# Fitting a nanobody to a DUF736 family protein

The surface covered by the binder consisted mostly of β-strands, with a charged loop alongside. It offered leucine and tyrosine side chains for packing, acidic groups for polar contacts, and backbone available for hydrogen bonds. It belonged to a DUF736 family protein from Rhizobiaceae, possibly a single domain of that protein.

Target: MATTIATLTQKTDGSLEGVFATIRVNAPIAIVPNASKASEEAPDYRVIHRKTGFEIGAAWNRIARQTGEEYLSVKLEAPEIGVIFGNLAPAPGGDPNRKVILWNNPA

Starting nanobody: QVQLVESGGGLVQAEGSLRLSCLVSGDLFSVAILGWYRQAPGKQREFVARIMSSGSTNYADSVRGRFTISKDNSKKTLYLQMGSLQPEDTAVYYCRLLLFTVYWGQGTQVTVSS

Backbone model:
């Protein structure tokens, strides 16, 4: 049904760490809280390529207008991948520390 | 390890006020979504209020205008100022922290007598 583009595990420091994987790209990433957030428009989280330290994306806490449910929206952007949107979701299997990013296919 | 400890509950007469506090251990306070939920006897836990890391707030319709959520990052403390209390507000109030994973406090009892 939904396409998984990353698998992540929550670390004790509060960040997520794992792998962004598509047909063409397999990259170690982290999602870290944005402690230097200066405005409401600034992202709540940064997505970091772990081997190089380059920022390759951002994430925002959102509230769904229809349901009131909290979710995390993810934007990834790099020359190799263009722009990719996704949502963070629990991983299958019930481990609360395991997460996935589900691809939001642009229509 | 994240721990949340609520305080400030008690017995209060209708139309009265209470201020709840939630002390949060650990380094995640300033970046997480923080909120208050409540559970009345025989009912499911329901949303009361939340505050985003940006400072934006959101309230359940039943408490809008009567309750105010706020936080103090330096004290790692979340607050709920409750005014114009009614017997229907009687519940156990829980502090909630969300950063990828949900963390709950043990709860504090609020009882509003008529």
């Amino acid at each position: 049904m939904a396409t998984t583009i990353a698998t992540l595990t929550q670390k004790t420091d509060g960040s997520l760490e794992g792998v962004f994987a598509t047909i063409r790209v397999n990259a170690p990433i982290a999602i870290v809280p944005n402690a230097s957030k200066a405005s409401e428009e600034a992202p709540d989280y940064r997505v970091i390529h772990r081997k190089t330290g380059f920022e390759i994306g951002a994430a925002w806490n959102r509230i769904a207008r229809q349901t009131g449910e909290e979710y995390l929206s993810v934007k990834l952007e790099a020359p190799e991948i263009g722009v990719i949107f996704g949502n963070l979701a629990p991983a299958p299997g019930g481990d609360p520390n395991r997460k996935v990013i589900l691809w939001n296919n642009p229509a | 390890q994240v721990q949340l400890v609520e305080s400030g509950g008690g017995l209060v007469q209708a139309e009265g006020s209470l201020r709840l506090s939630c002390l949060v251990s650990g380094d995640l306070f300033s970046v997480a979504i923080l909120g208050w939920y409540r559970q009345a006897p025989g009912k499911q836990r329901e949303f009361v209020a939340r505050i985003m890391s940006s400072g934006s707030t959101n309230y359940a319709d039943s408490v809008r205008g009567r309750f105010t959520i706020s936080k103090d990052n330096s004290k790692k403390t979340l607050y709920l100022q409750m005014g114009s209390l009614q017997p229907e507000d009687t519940a156990v109030y829980y502090c909630r922290l969300l950063l990828f994973t949900v963390y709950w406090g043990q709860g504090t009892q609020v009882t509003v007598s008529s």

Numbering runs sequentially along each chain and follows no antibody scheme. All structures and outcomes were computed by a model that predicts complexes and rates their interfaces, and none was measured. Each variant was made from, and compared with, the best design so far, called the incumbent.

At the start, the nanobody's CDR3 placed Phe100 in a hydrophobic pocket that included the target's Leu16, Tyr45, Leu72 and Leu88. The binder's Arg50 and Arg96 formed salt bridges with target Glu70, and its Ser53 hydrogen-bonded to target Asp44.

## Methionine in place of Leu98, valine in place of Leu99, asparagine in place of Thr101

These CDR3 mutations strengthened the modelled interaction, and the variant became the incumbent. Asn101 kept threonine's hydrogen bonds and added one to target Lys99. Val99 still packed against target Tyr45, though the backbone bond to target Gln10 disappeared, and Met98 only grazed target Glu70, where leucine had packed. The added bond may have helped, but no mutation was tested alone.

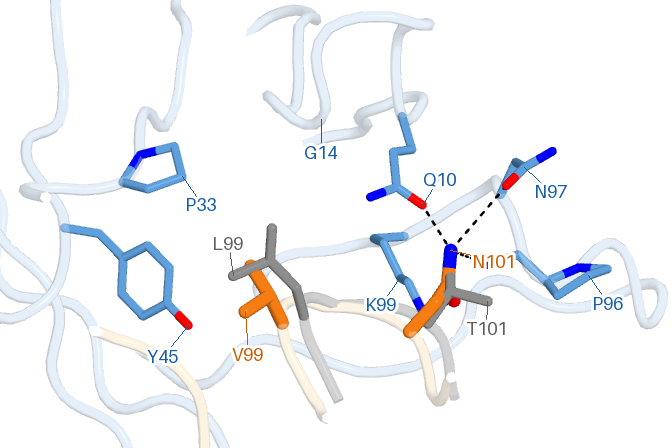
Asn101 and Val99 (orange) in place of threonine and leucine (gray), near target Gln10, Tyr45 and Lys99 (blue). Only one of the repeated predictions is pictured each time, with dashes for its possible hydrogen bonds; the text goes by what most predictions agree on, which may be fewer bonds.

## Asparagine in place of Phe100

The variant ranked better and was carried forward. Asparagine gave up the ring's contacts with the target's Leu72 and Leu88, but still lay against Leu16 and Tyr45 and hydrogen-bonded to the backbone of Gly14. In this setting, a polar anchor apparently made up for lost hydrophobic packing.

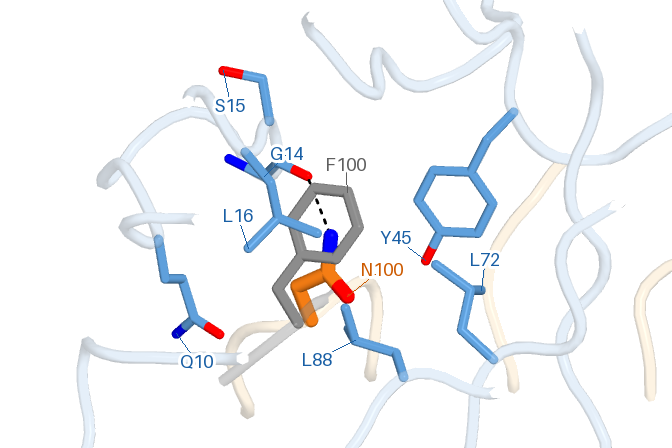
Asparagine in place of Phe100, near target Gly14, Leu16 and Tyr45.

## Histidine in place of Val31, serine in place of Arg50

This pair was far less likely to bind, by the model, which could not place it reliably. Val31 in CDR1 had nestled against the target's Asn34, Lys37 and Asp44, while Arg50 in CDR2 had rested on target Ile63. Histidine may have crowded the first site, or serine fallen short of the second.

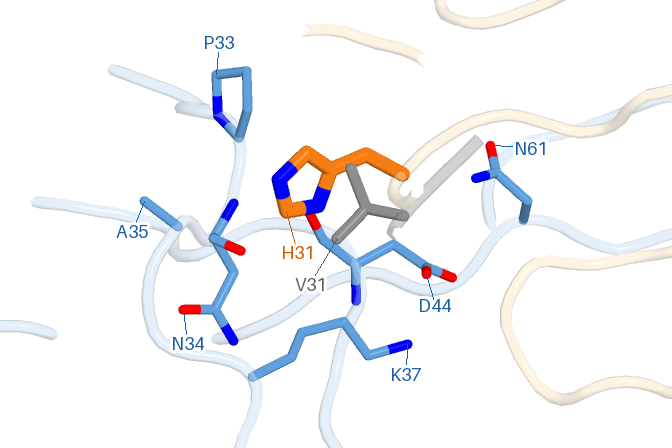
Histidine in place of Val31, near target Asn34, Lys37 and Asp44.

## Lysine in place of Ser54, threonine in place of Asn101

The modelled interaction grew stronger, giving a new incumbent. Lys54 in CDR2, like serine, merely brushed target Glu40, although its charge could suit that acidic loop. Thr101 kept hydrogen bonds to the target's Gln10 and Lys11 backbone but lost one to Thr12. The contacts did not clearly explain the gain.

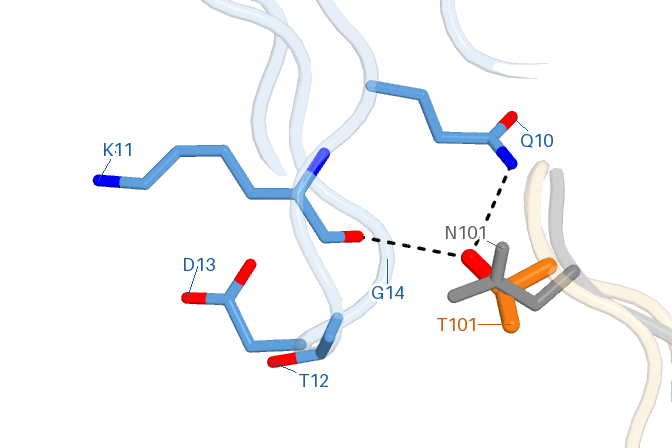
Threonine in place of Asn101, near target Gln10, Lys11 and Thr12.

## Leucine in place of Ser53, phenylalanine in place of Asn100

The result was expected to be a weaker binder. Leu53 in CDR2 traded a hydrogen bond to target Asp44 for packing, and Phe100 refilled the pocket without bonding to target Gly14. The pose shifted, and CDR1 lost several contacts while gaining one.

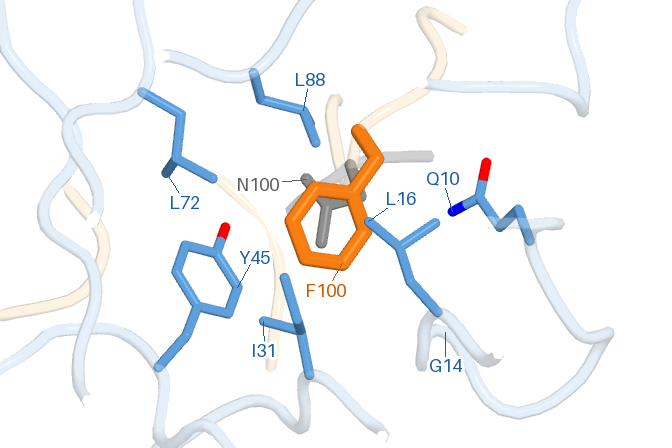
Phenylalanine in place of Asn100, near target Gly14, Leu16 and Leu72.

## Phenylalanine in place of Asn100, asparagine in place of Thr101

This variant ranked far worse. Phe100 reached the target's Leu72 and Leu88, and Asn101 bonded to target Lys99, but the bond to target Gly14 vanished. In CDR1, Asp27 and Leu28 also lost their packing, suggesting that changes in CDR3 affected how the other loops sat.

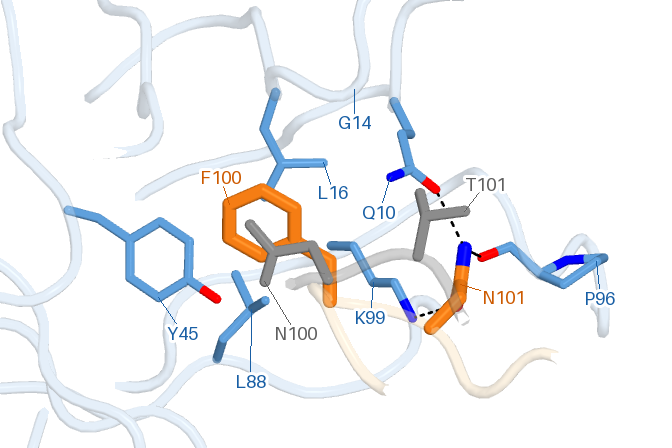
Phe100 and Asn101 in place of asparagine and threonine, near target Gln10, Leu16 and Lys99.

## Lysine in place of Arg50, glycine in place of Tyr103

Predicted binding fell sharply, and no dependable pose emerged. Arg50 had packed against target Ile63, and Tyr103 in CDR3 had hydrogen-bonded to the backbone of target Thr12. Lysine kept the charge without arginine's flat end, while glycine removed a whole ring and may have loosened the loop.

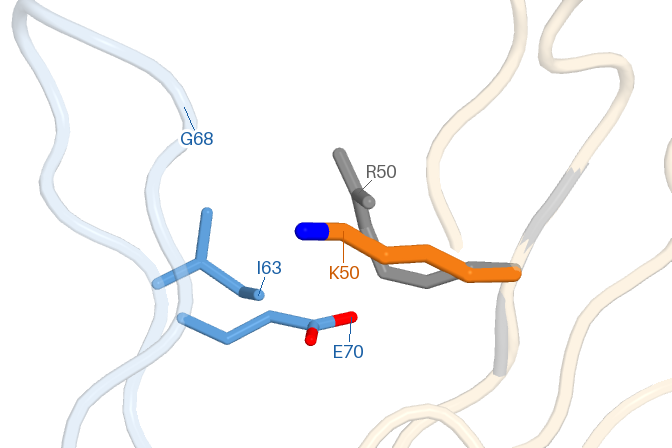
Lysine in place of Arg50, laid onto the incumbent's pose near target Ile63 and Glu70.

## Aspartate in place of Met52, threonine in place of Ser53

These CDR2 mutations made the modelled interaction much weaker. Thr53 preserved the hydrogen bond to target Asp44. Methionine had spanned the target's Asn61, Arg62 and Ile63, whereas Asp52 reached only Ile63. A short, charged side chain was plausibly a poor partner for that isoleucine, and the binder's Lys54 also came near the like charge of target Arg62.

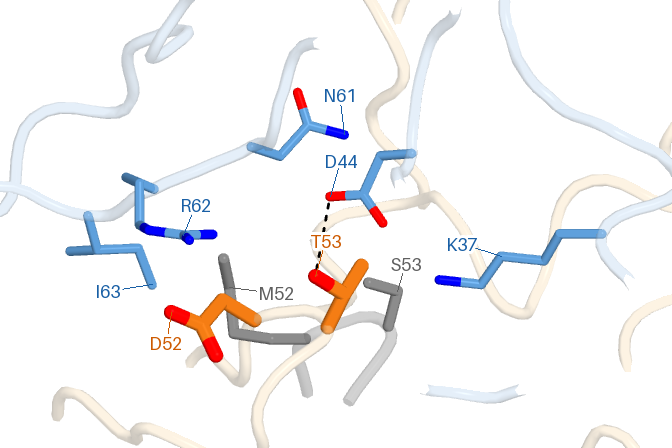
Asp52 and Thr53 in place of methionine and serine, near target Asp44, Arg62 and Ile63.

## Phenylalanine in place of Asn100

Made alone, this mutation ranked far worse. The ring again packed widely in the pocket, while the bond to target Gly14 and the contacts of the binder's Asp27 and Leu28 were lost. With Met98 nearby, fuller packing at position 100 apparently did not repay those losses.

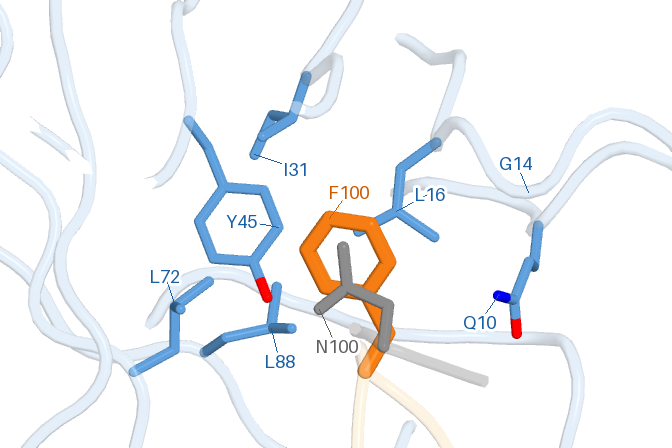
Phenylalanine in place of Asn100, near target Gly14, Tyr45 and Leu88.

## Threonine in place of Ser53, isoleucine in place of Asn100

The model judged binding much less likely and found no convincing arrangement. Threonine retained a hydroxyl for target Asp44, but isoleucine had no polar group to replace asparagine's bond to target Gly14. That loss was a plausible cause, though untested alone.

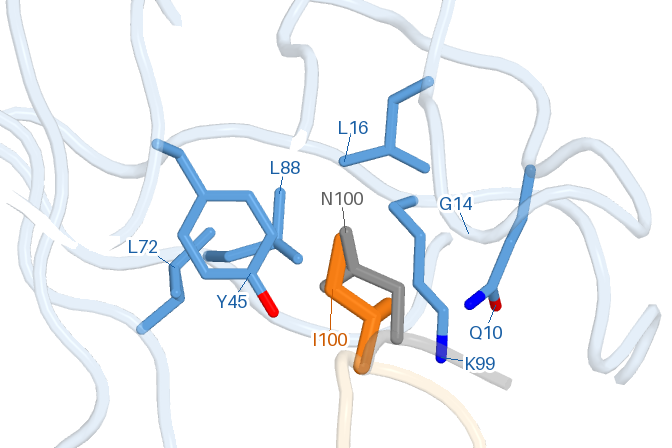
Isoleucine in place of Asn100, near target Gly14, Leu16 and Tyr45.

## Serine in place of Lys54, leucine in place of Val99, phenylalanine in place of Asn100

This combination was expected to be a far weaker binder, and it adopted a different pose. Ser54 only skimmed target Lys37, and Leu99 exchanged target Tyr45 for Gly14. Phe100 filled the pocket, its backbone now bonding to target Tyr45. Phenylalanine alone had already caused a large drop, so the other mutations need not have contributed.

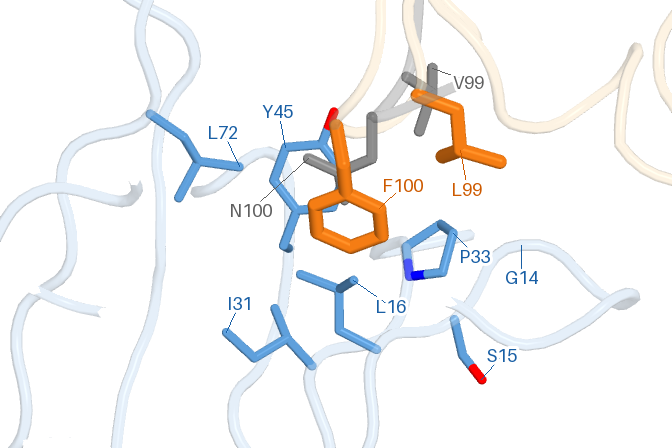
Phe100 and Leu99 in place of asparagine and valine, near target Gly14, Pro33 and Tyr45.

## Phenylalanine in place of both Met98 and Asn100

The variant ranked better and became the incumbent. Methionine had packed only against target Glu70, whereas Phe98 covered the target's Glu70, Tyr71 and Leu72. Phe100 made its familiar pocket contacts. Because Phe100 alone had ranked far worse, Phe98 accounted for the reversal. The rings both touched target Leu72 and may have formed a continuous hydrophobic patch.

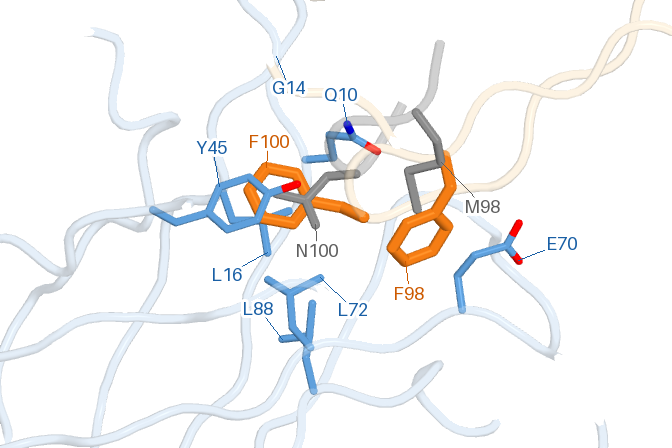
Phenylalanines in place of Met98 and Asn100, near target Tyr45, Glu70 and Leu72.

## Tyrosine in place of both Phe98 and Phe100

The modelled interaction strengthened, and both tyrosines were kept. Tyr98 packed against the target's Asn61, Glu70 and Tyr71 and hydrogen-bonded to its Leu72 backbone. Tyr100 retained most of the pocket contacts and bonded to the backbone of target Gly14, as asparagine had. Each thus combined packing with a polar anchor, a likely reason for the gain, though their shares were not separated.

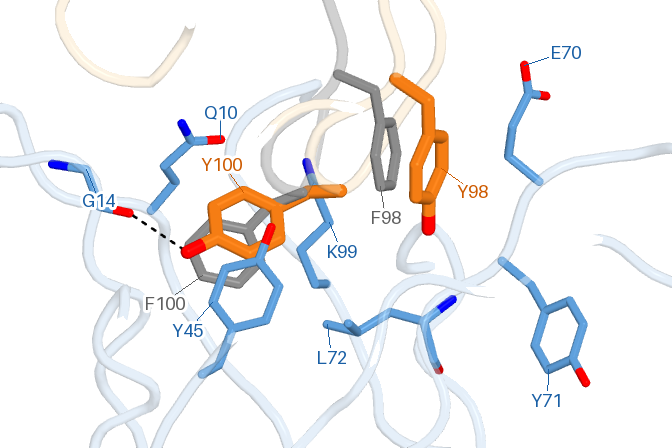
Tyrosines in place of Phe98 and Phe100, near target Gly14, Tyr71 and Leu72.

## Arginine in place of Ser53, isoleucine in place of Tyr100

By the model, this variant was less likely to bind. Arg53 formed a salt bridge with target Asp44 and bonded to the backbone of the target's charged loop. Ile100, however, lost the target's Gly14 and Leu88, and the pose shifted. The new CDR2 contacts may have been too little compensation for a less well filled pocket.

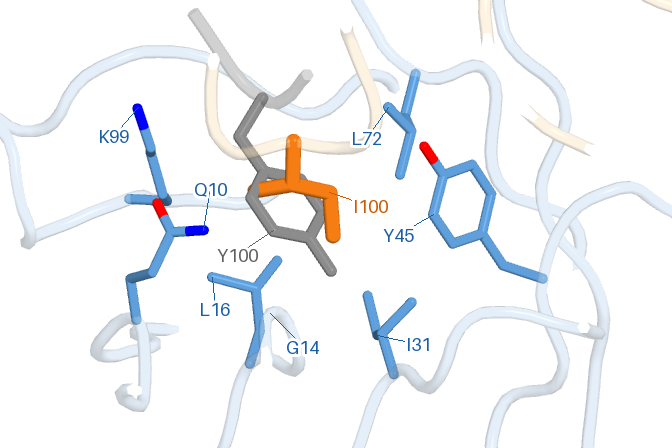
Isoleucine in place of Tyr100, near target Gly14, Leu16 and Leu72.

## Alanine in place of Tyr98, phenylalanine in place of Tyr100

The ranking dropped steeply. Ala98 scarcely reached target Glu70 and lost tyrosine's other contacts. Phe100 kept the pocket packing but not the bond to target Gly14. Since Phe100 had done well beside an aromatic residue, the missing ring at 98 was probably the larger loss.

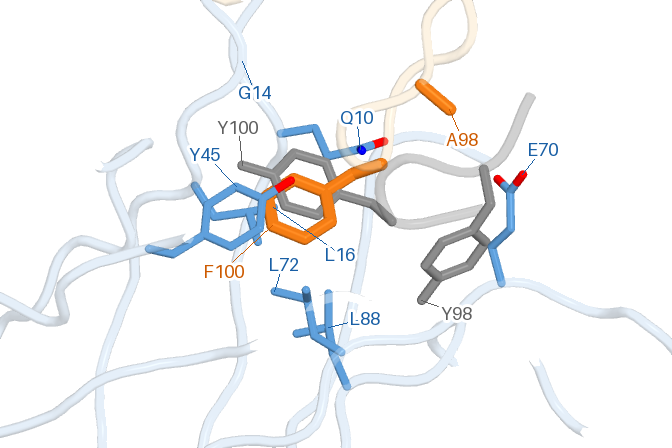
Ala98 and Phe100 in place of tyrosines, near target Gly14, Glu70 and Leu72.

## Serine in place of Leu28, glycine in place of Tyr98

A far weaker binder was predicted, with no trustworthy pose. The mutations removed the CDR1 leucine that had rested on target Gly14 and the ring that had covered the target's Glu70 and Tyr71. Glycine may also have made CDR3 too flexible.

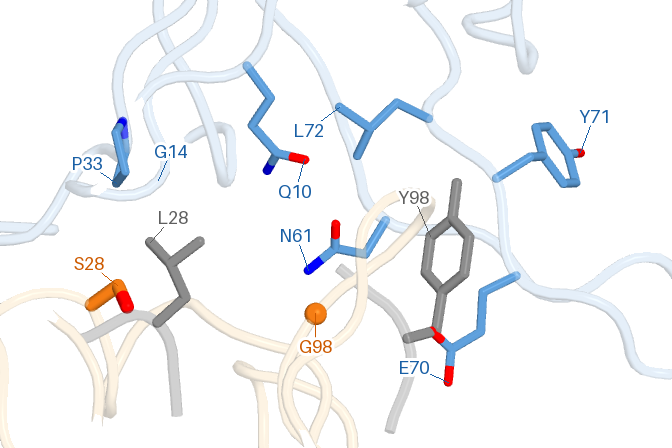
Gly98 and Ser28 in place of tyrosine and leucine, near target Gly14, Glu70 and Tyr71.

## Histidine in place of Arg96, arginine in place of Tyr98

This variant ranked far worse, and its placement was uncertain. Histidine, shorter and mostly neutral, was unlikely to maintain the CDR3 salt bridge with target Glu70. Arg98 offered a replacement charge but sacrificed the ring, and either change could have been responsible.

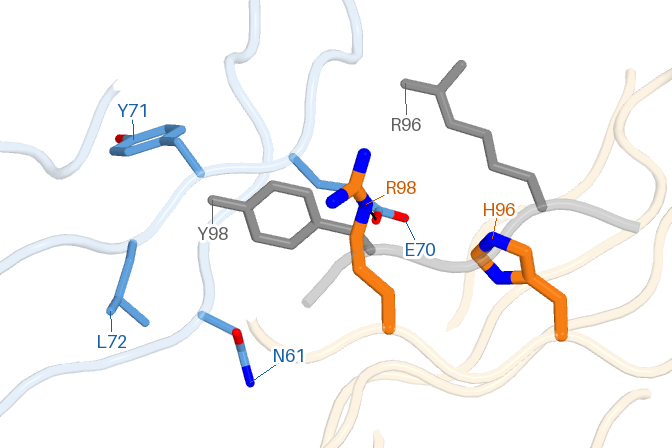
Arg98 and His96 in place of tyrosine and arginine, near target Asn61, Glu70 and Tyr71.

## What the predictions favored

The best design was the variant with two new tyrosines. It ranked far better than the start and had a confidently predicted interface. Its net mutations were lysine in place of Ser54, tyrosine in place of Leu98, valine in place of Leu99 and tyrosine in place of Phe100.

Final nanobody: QVQLVESGGGLVQAEGSLRLSCLVSGDLFSVAILGWYRQAPGKQREFVARIMSKGSTNYADSVRGRFTISKDNSKKTLYLQMGSLQPEDTAVYYCRLYVYTVYWGQGTQVTVSS

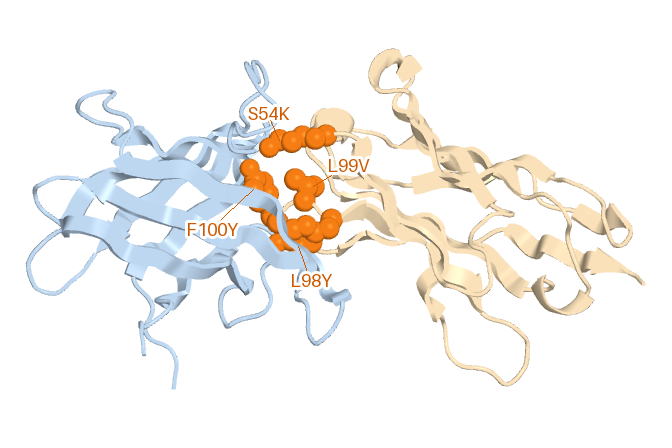
The final complex, with the target pale blue, the binder pale orange and side chains differing from the start as orange spheres.

The predictions favored aromatic residues at binder positions 98 and 100, ideally with hydroxyls able to reach the target's backbone. Tyr98 lay over the target's Glu70 and Tyr71 and bonded to its Leu72, while Tyr100 filled the pocket and bonded to target Gly14. The positions were coupled: beside Met98, asparagine outranked phenylalanine at 100.

Around this core, the favored design kept Arg96 paired with target Glu70, the small Ser53 bonded to target Asp44, and Lys54 against the charged loop. Its Val31 packed on the target's Asp44 and Tyr45, and its Ile33, Arg50 and Met52 packed on target Ile63.

The predictions argued against Phe100 without an aromatic partner at 98. They also disfavored variants with alanine, glycine or arginine at 98, isoleucine at 100, aspartate at 52, or replacements for Val31, Arg50 or Arg96, although each of those changes was tried only alongside another mutation.